Target, the bacterial antitoxin SocA-like Panacea domain-containing protein: MYNAIDLAKYIVTECYSKENPISNLQLQKILYFVQRDFLLRDDIAFLESIEAWQFGPVVPVVYYHFCGYGAMPITDKYSVNISEEDKTYIDKIVDEKSTMNPWDLVAETHKPNGAWEKVYDNGAGNHNVISIELIKEAG

Starting design, an 88-residue minibinder: MIAEIVKGLLNELINAVFSGEKNLKKVYEKFEKLAKKSGDDELVKKAYKAVKKLYKRYLNGEMEITYKEYMELESLAKEAFKKDKEEQ

This is the structural model for those sequences.
């Protein structure tokens, strides 16, 4: 279990080092899939809340940390402590999701009957928390 | 200098739209003031046109941005960023 900002710092650093820096939008979706992967393995990646926003799940503490980049790719580099075992799982997700078209990535989080759709509720649930139980069940 | 200002305002707009927590009116007013001062600048013209269209939808209660609108804002932000770097 990590701080969500430390996971985010690891992810953006990995993407930048592979010459594929990602935007805040992409980062939020990748964090969601990382948490989902941990939950499906009966683990938890981070405790910070995930909310349903218009363009998919968002970890607000991470979003506001990087919002100075706007829509631009995040190009800062960081040194953070992630276990080698966890890096193996996280890197697979990053390699898959960071190379997707960002809008296809958003569409994956919008899947019918998924956790995001159930909470967002066509806008009525905007900014409502998506529980980790729901992410595991309906993700 | 103008590119730096446009870059900052587009960032503020993108965050306001994406988060939904900030009042678009304040960002629109900043663009309106910039257009009055520097309306002949091509980047300012493009940015103001895009923001004005979005703000008109906002006033009509259409709070959600389309993918096309977001991509337009993203493209303008990239243009502003590039021009700002060239001017440094």
């Amino acid at each position: 279990m990590y701080n969500a900002i430390d996971l985010a710092k690891y992810i953006v650093t990995e993407c930048y080092s592979k010459e594929n820096p990602i935007s805040n939008l992409q980062l939020q979706k990748i964090l969601y899939f990382v948490q989902r992967d941990f939950l499906l393995r009966d683990d938890i990646a981070f405790l910070e809340s995930i909310e349903a926003w218009q363009f998919g799940p968002v970890v607000p503490v991470v979003y506001y940390h990087f919002c100075g980049y706007g829509a631009m790719p995040i190009t800062d580099k960081y040194s953070v402590n992630i276990s080698e075992e966890d890096k193996t799982y996280i890197d697979k997700i990053v390699d898959e999701k960071s190379t997707m078209n960002p809008w296809d990535l958003v569409a994956e989080t919008h899947k019918p009957n998924g956790a995001w759709e159930k909470v967002y509720d066509n806008g009525a649930g905007n900014h409502n928390v998506i529980s980790i139980e729901l992410i595991k069940e309906a993700g | 200098m103008i590119a730096e200002i446009v870059k900052g305002l587009l960032n503020e707009l993108i965050n306001a739209v994406f988060s939904g927590e900030k009042n678009l009116k304040k960002v629109y007013e900043k663009f309106e003031k910039l257009a009055k001062k520097s309306g002949d600048d091509e980047l300012v013209k493009k940015a103001y046109k895009a923001v004005k269209k979005l703000y008109k939808r906002y006033l009509n209660g259409e709070m959600e941005i389309t993918y096309k609108e977001y991509m337009e804002l993203e493209s303008l932000a990239k243009e502003a960023f590039k021009k700002d770097k060239e001017e440094q």

The target site combines aromatic residues (W53, F55, Y63, W103), a stretch from C67 to M72, and hydrogen-bonding partners such as Q54 and Y120. The binder meets it with helix 1, helix 4 and the loop before helix 4. All structures and binding outcomes here are computational estimates, and none has been measured. Each design introduces binder mutations into the current lead, initially the starting design.

## Design 1

Q: I'm worried E64Y with A77L might wreck binding. Should I be?

A: Yes, binding is predicted to worsen, and the pair is dropped. Beforehand, loop residue E64 rests against target Q54 and hydrogen-bonds to target Y120, while A77 in helix 4 grazes target M72. The variant cannot be placed reliably on the target, so its contacts are unknown.

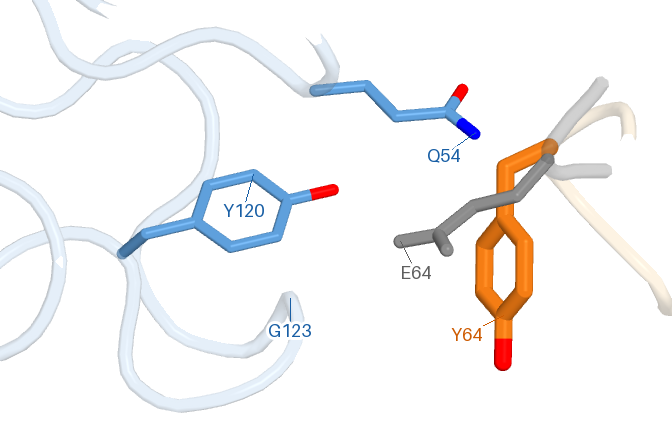
E64Y near target Q54, Y120 and G123, with the old side chain gray, the new one orange and target residues blue. Dashes in these pictures mark polar contacts in a single prediction; the discussion ignores those that don't recur across predictions.

## Design 2

Q: Assume F18I is introduced. Is binding predicted to drop?

A: No, it is predicted to rise, making this the current lead. In helix 1, isoleucine keeps phenylalanine's contacts with target W53, F55 and Y63 but leaves L25. Binder N15 also stops packing against target C67. A smaller hydrophobic side chain may fit more comfortably among these rings.

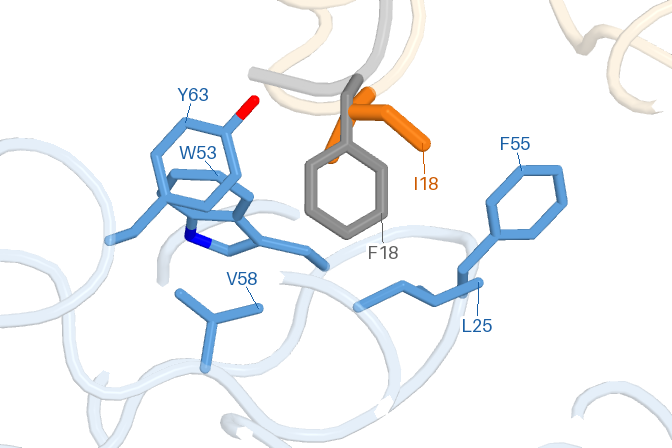
F18I among target L25, W53, F55 and Y63.

## Design 3

Q: What is the predicted binding outcome of Y67F?

A: Essentially unchanged, so the current lead stays. This helix 4 residue loses contact with target F55 but still lies against W103. Its hydroxyl appears dispensable.

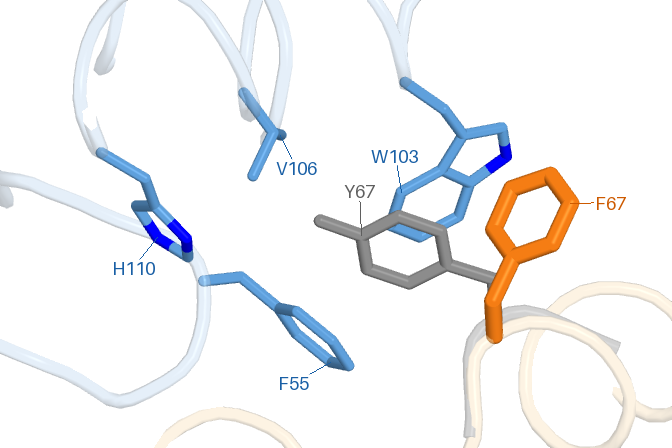
Y67F with target F55, W103, V106 and H110.

## Design 4

Q: Is I65V with T66S predicted to improve on the current lead?

A: Yes, and both loop mutations are carried forward. V65 keeps the backbone hydrogen bond to target Q54 but gives up packing against target F55, which S66 now brushes, whereas T66 had no steady contact. Binder I18 also leaves F55, and binder Y67 gains target V106. The trimmed loop may let helix 4 settle differently, though neither mutation can be credited alone.

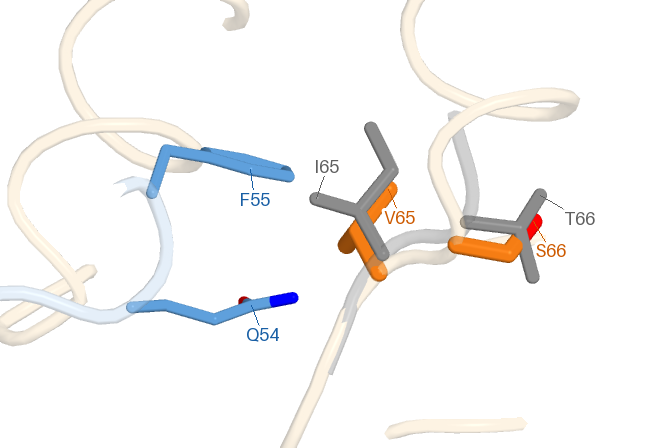
I65V and T66S beside target Q54 and F55.

## Design 5

Q: Which better describes I5E with I14V: a stronger binder than the current lead, or a weaker one?

A: A stronger one, by prediction, and it becomes the current lead. In helix 1, position 5 makes no steady target contact before or after. V14 keeps target A71 and adds G70, while binder Y70 leaves target F55. Valine may nestle closer to these small residues, but its effect is not separated from that of I5E.

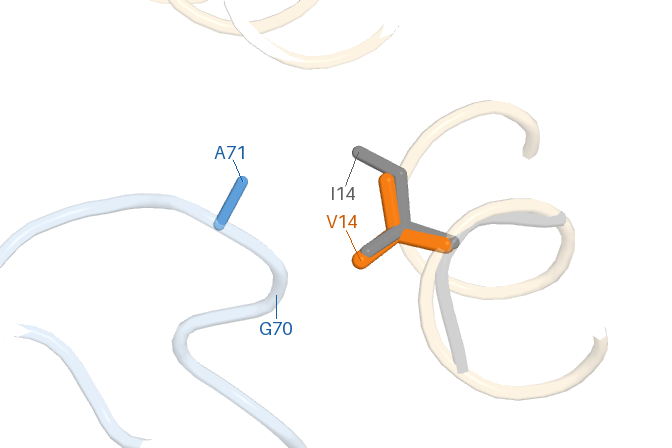
I14V beside target G70 and A71.

## Design 6

Q: Should I worry that V14M with A77L might spoil binding?

A: Yes, predicted binding is far worse, and the pair is discarded. M14 keeps target A71 but loses G70, and L77 presses against target A71 and M72, which alanine only grazed. Binder N11 loses its hydrogen bond to the target G68 backbone, and binder E74 leaves A71. Added bulk at either position may push the helices off this stretch.

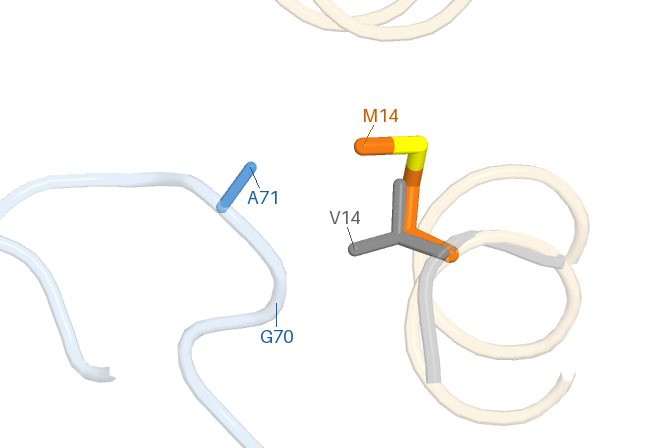
V14M beside target G70 and A71.

## Design 7

Q: Suppose S19T and Y67F are introduced. Is binding predicted to fall?

A: No, it is predicted to stay about level, and neither is kept. In helix 1, T19 retains serine's contact with target W53 and backbone hydrogen bond to H127, adding target Y63 and Y64. F67 keeps tyrosine's partners. The extra packing brings no evident benefit.

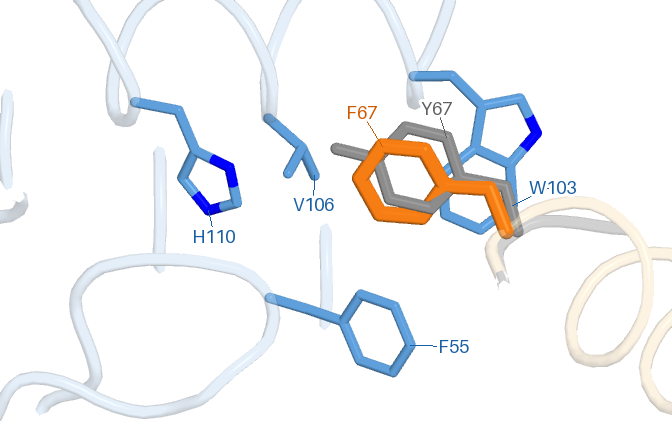
Y67F near target F55, W103, V106 and H110.

## Design 8

Q: How would you characterise the binding outcome of V17W with E64V?

A: Predicted binding is greatly impaired, so the current lead stands. In helix 1, V17 only skims target Q54 and F55, whereas W17 makes a backbone hydrogen bond to Q54 and leans on F55. V64 loses glutamate's contacts with target Q54 and Y120. That loss may outweigh the new packing, or tryptophan may be too bulky.

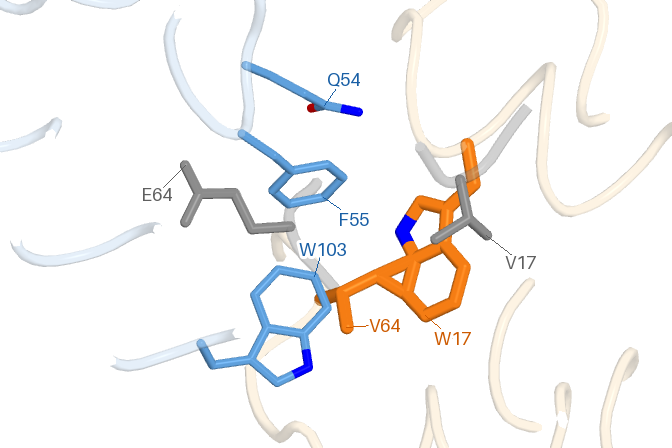
E64V and V17W near target Q54, F55 and W103, with the old binder laid onto the new pose.

## Design 9

Q: Is the S19I variant predicted to be an improvement on the current lead?

A: No, it is roughly equal and is not adopted. Like threonine, isoleucine keeps target W53 and H127 and adds Y63 and Y64. The hydrogen bond to H127 uses the binder's backbone, which may explain the tolerance for different side chains.

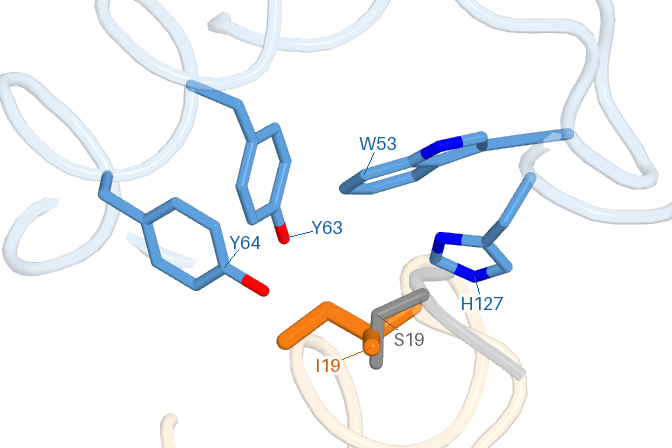
S19I among target W53, Y63, Y64 and H127.

## Design 10

Q: Does I2V with Y67F give a stronger or a weaker binder than the current lead?

A: Neither; predicted binding is comparable, and the lead stays. Position 2 in helix 1 has no steady target contact in either form. F67 holds target W103 while losing F55 and V106, which suggests those last contacts are not essential.

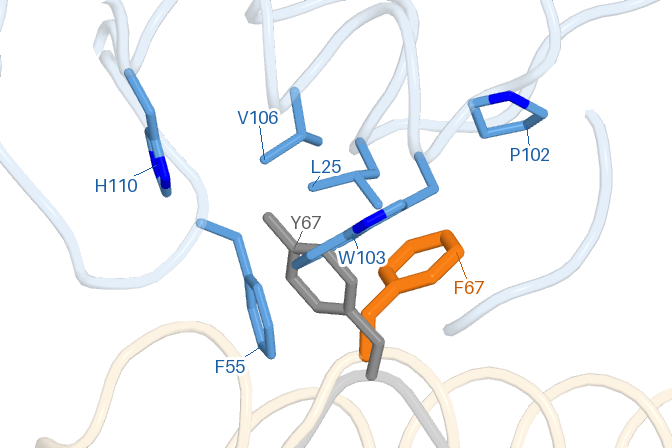
Y67F with target residues including F55, W103 and V106.

## Design 11

Q: I'm concerned S19T with K78Y might harm binding. Should I be?

A: No, the pair seems to leave predicted binding alone, and it is not kept. T19 again adds target Y63 and Y64. In helix 4, Y78 lies against target M72 as lysine did, so a ring can apparently stand in for lysine's hydrocarbon chain.

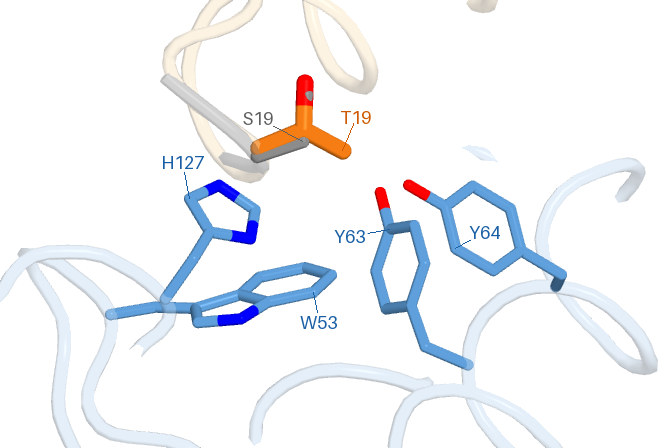
S19T among target W53, Y63, Y64 and H127.

## Design 12

Q: Assume E64K and Y70E are introduced. Is binding predicted to drop?

A: Yes, it is predicted to drop, and both are rejected. K64 loses target Q54 and Y120. In helix 4, position 70 trades target W103 for hydrogen bonds to Q54 and Y120 and packing against Q54 and F55, and the binder sits differently. The new glutamate takes over the old one's partners, apparently without making up for the losses.

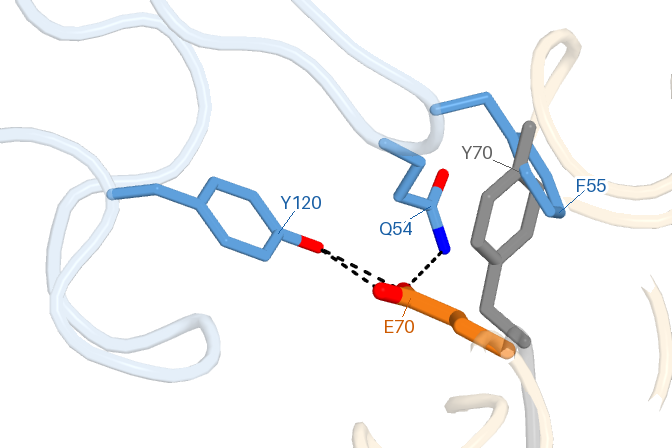
Y70E near target Q54, F55 and Y120, with the old binder laid onto the new pose.

## Design 13

Q: What binding outcome is expected for E64A with M71R?

A: Severely impaired binding is predicted, so the current lead stays. A64 only grazes target Q54 and cannot make glutamate's hydrogen bond to Y120. In helix 4, M71 rests on target W103, but arginine finds no steady partner. Both the polar and the hydrophobic loss may contribute.

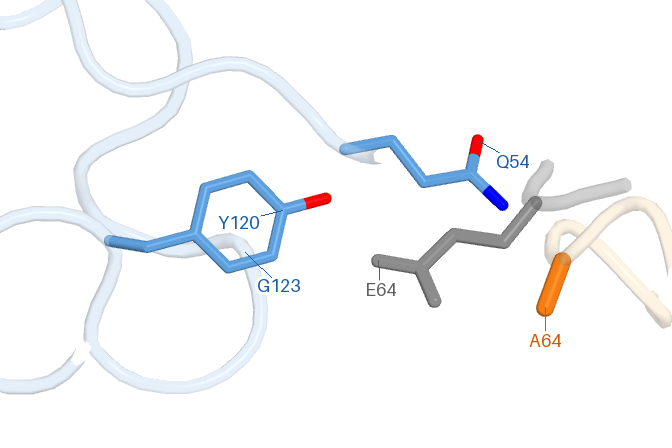
E64A near target Q54, Y120 and G123.

## Design 14

Q: Is E64S with K78F predicted to improve on the current lead?

A: No, it is a predicted step backward and is set aside. Serine loses the bond to target Y120 and scarcely reaches Q54. F78 keeps target M72 and adds P73. Since design 11 tolerates a ring at 78, the shortened residue 64 is the likelier cause.

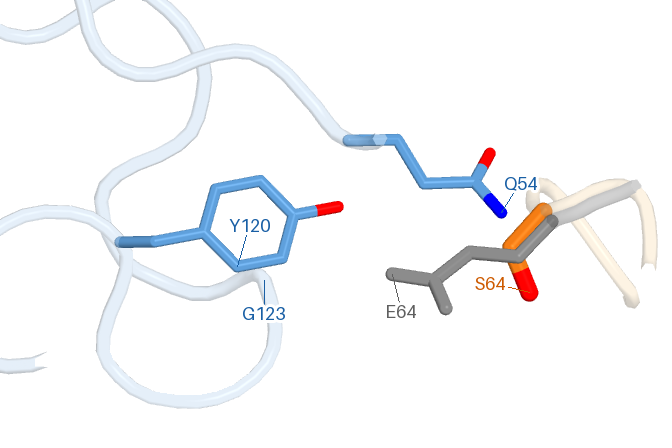
E64S near target Q54, Y120 and G123.

## Design 15

Q: Which better describes I18R: stronger than the current lead, or weaker?

A: Weaker, by prediction, so I18 stays. Arginine keeps target Y63 and exchanges W53 for L25 and F55, but brings its positive charge near target K29. Repulsion and the cost of burying a charge among hydrophobic residues plausibly explain the decline.

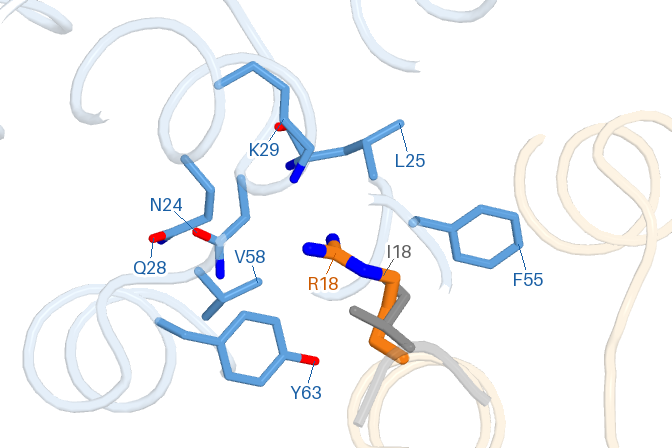
I18R near target L25, K29, F55 and Y63.

## Design 16

Q: Should I worry that Y67F with F81Y might wreck binding?

A: No, predicted binding is about the same, and the current lead remains. F67 keeps target F55, W103 and V106 and adds H110. In helix 4, Y81 meets target M72 as phenylalanine did. Both rings are preserved, and the hydroxyls seem to matter little.

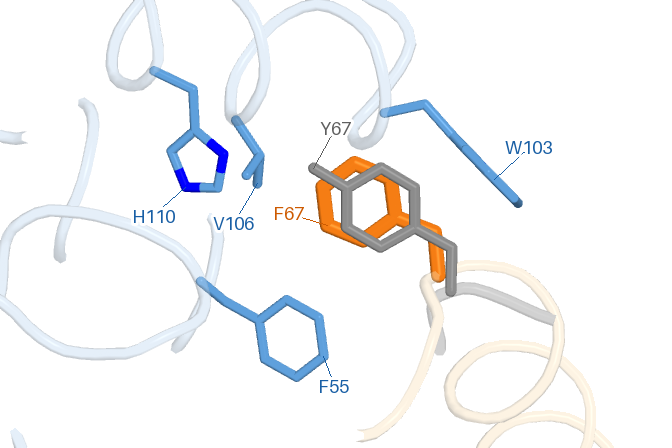
Y67F beside target F55, W103, V106 and H110.

## Design 17

Q: Suppose N15Y and S66N are introduced. Is binding predicted to fall?

A: Yes, it is predicted to fall sharply, and both are dropped. In helix 1, N15 hydrogen-bonds to target Y63 and the C67 backbone. Tyrosine instead bonds to target Y64 and packs among W53, Y63 and Y64. N66 loses serine's light touch on target F55, and binder V14 leaves target G70 and A71. The large ring may displace helix 1, though it is not tested alone.

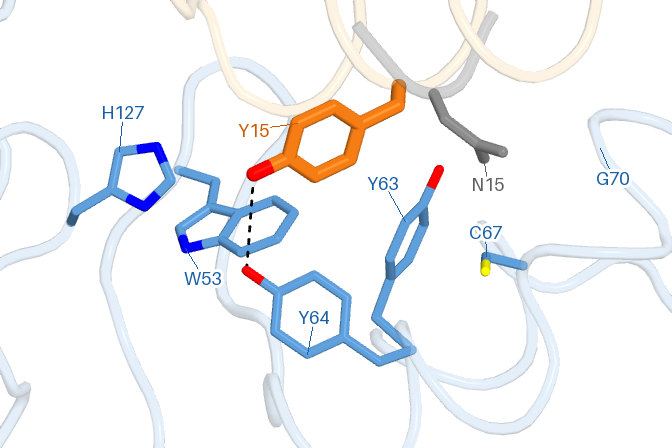
N15Y among target W53, Y63, Y64 and C67.

## Design 18

Q: How would you characterise the binding outcome of Y70F with F81I?

A: Predicted binding is much weaker, so neither is kept. F70 leaves target W103 and merely brushes L25, while binder Y67 loses target F55. I81 still touches target M72. The hydroxyl at 70 may help position its ring, but losing the ring at 81 could also matter.

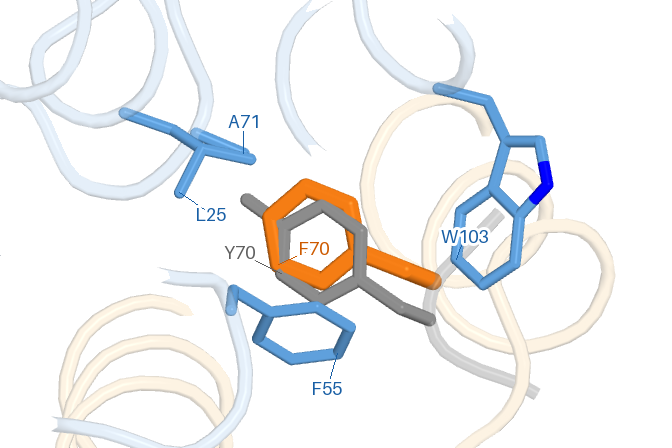
Y70F near target L25, F55, A71 and W103.

## Design 19

Q: Is S19L with Y67H predicted to be an improvement on the current lead?

A: No, it is predicted to bind worse, and the lead stays. L19 adds target Y63 and Y64, as the tolerated threonine and isoleucine do. H67 keeps target F55 and W103 but loses V106. Design 10 loses V106 without penalty, so contacts alone do not explain this; histidine's smaller, more polar ring may suit the patch poorly.

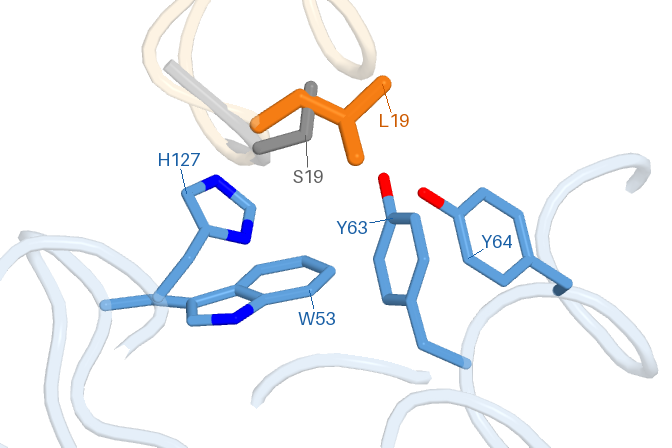
S19L among target W53, Y63, Y64 and H127.

## What the target wants

The best overall is design 5, which carries I5E, I14V, F18I, I65V and T66S. It has a confidently modelled interface and is predicted to bind far better than the start.

Final sequence: MIAEEVKGLLNELVNAVISGEKNLKKVYEKFEKLAKKSGDDELVKKAYKAVKKLYKRYLNGEMEVSYKEYMELESLAKEAFKKDKEEQ

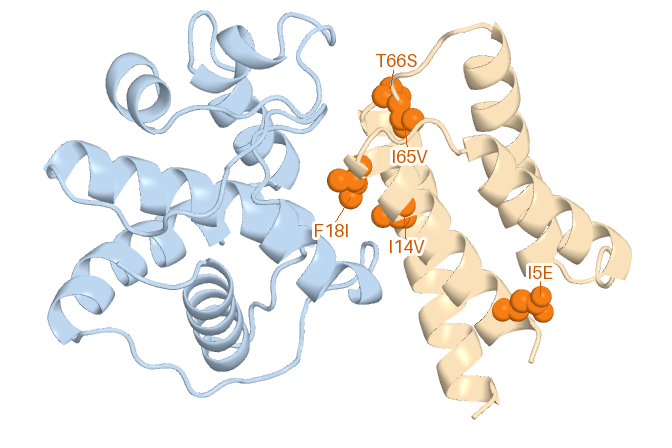
The final complex, with the target pale blue, the binder pale orange and side chains that differ from the start as orange spheres.

In binder helix 1, the predictions favor compact hydrophobic residues: valine at 14 against target G70 and A71, and isoleucine at 18 against target W53 and Y63. Binder N11 and N15 supply hydrogen bonds to the target backbone. In the loop, the predictions favor the small V65 and S66 pair, and glutamate at 64 to reach target Q54 and Y120. Every design replacing E64 fares worse, although each carries another mutation.

In helix 4, they favor tyrosine or phenylalanine at 67, tyrosine at 70 and methionine at 71 around target W103, with binder E74, K78 and F81 covering target A71 and M72. Positions 19 and 78 appear to allow some variation without gain.

The predictions argue against arginine at 18 and, less certainly because the mutations come in pairs, against extra bulk at 14, 15, 17 or 77, histidine at 67, and charge at 70 or 71.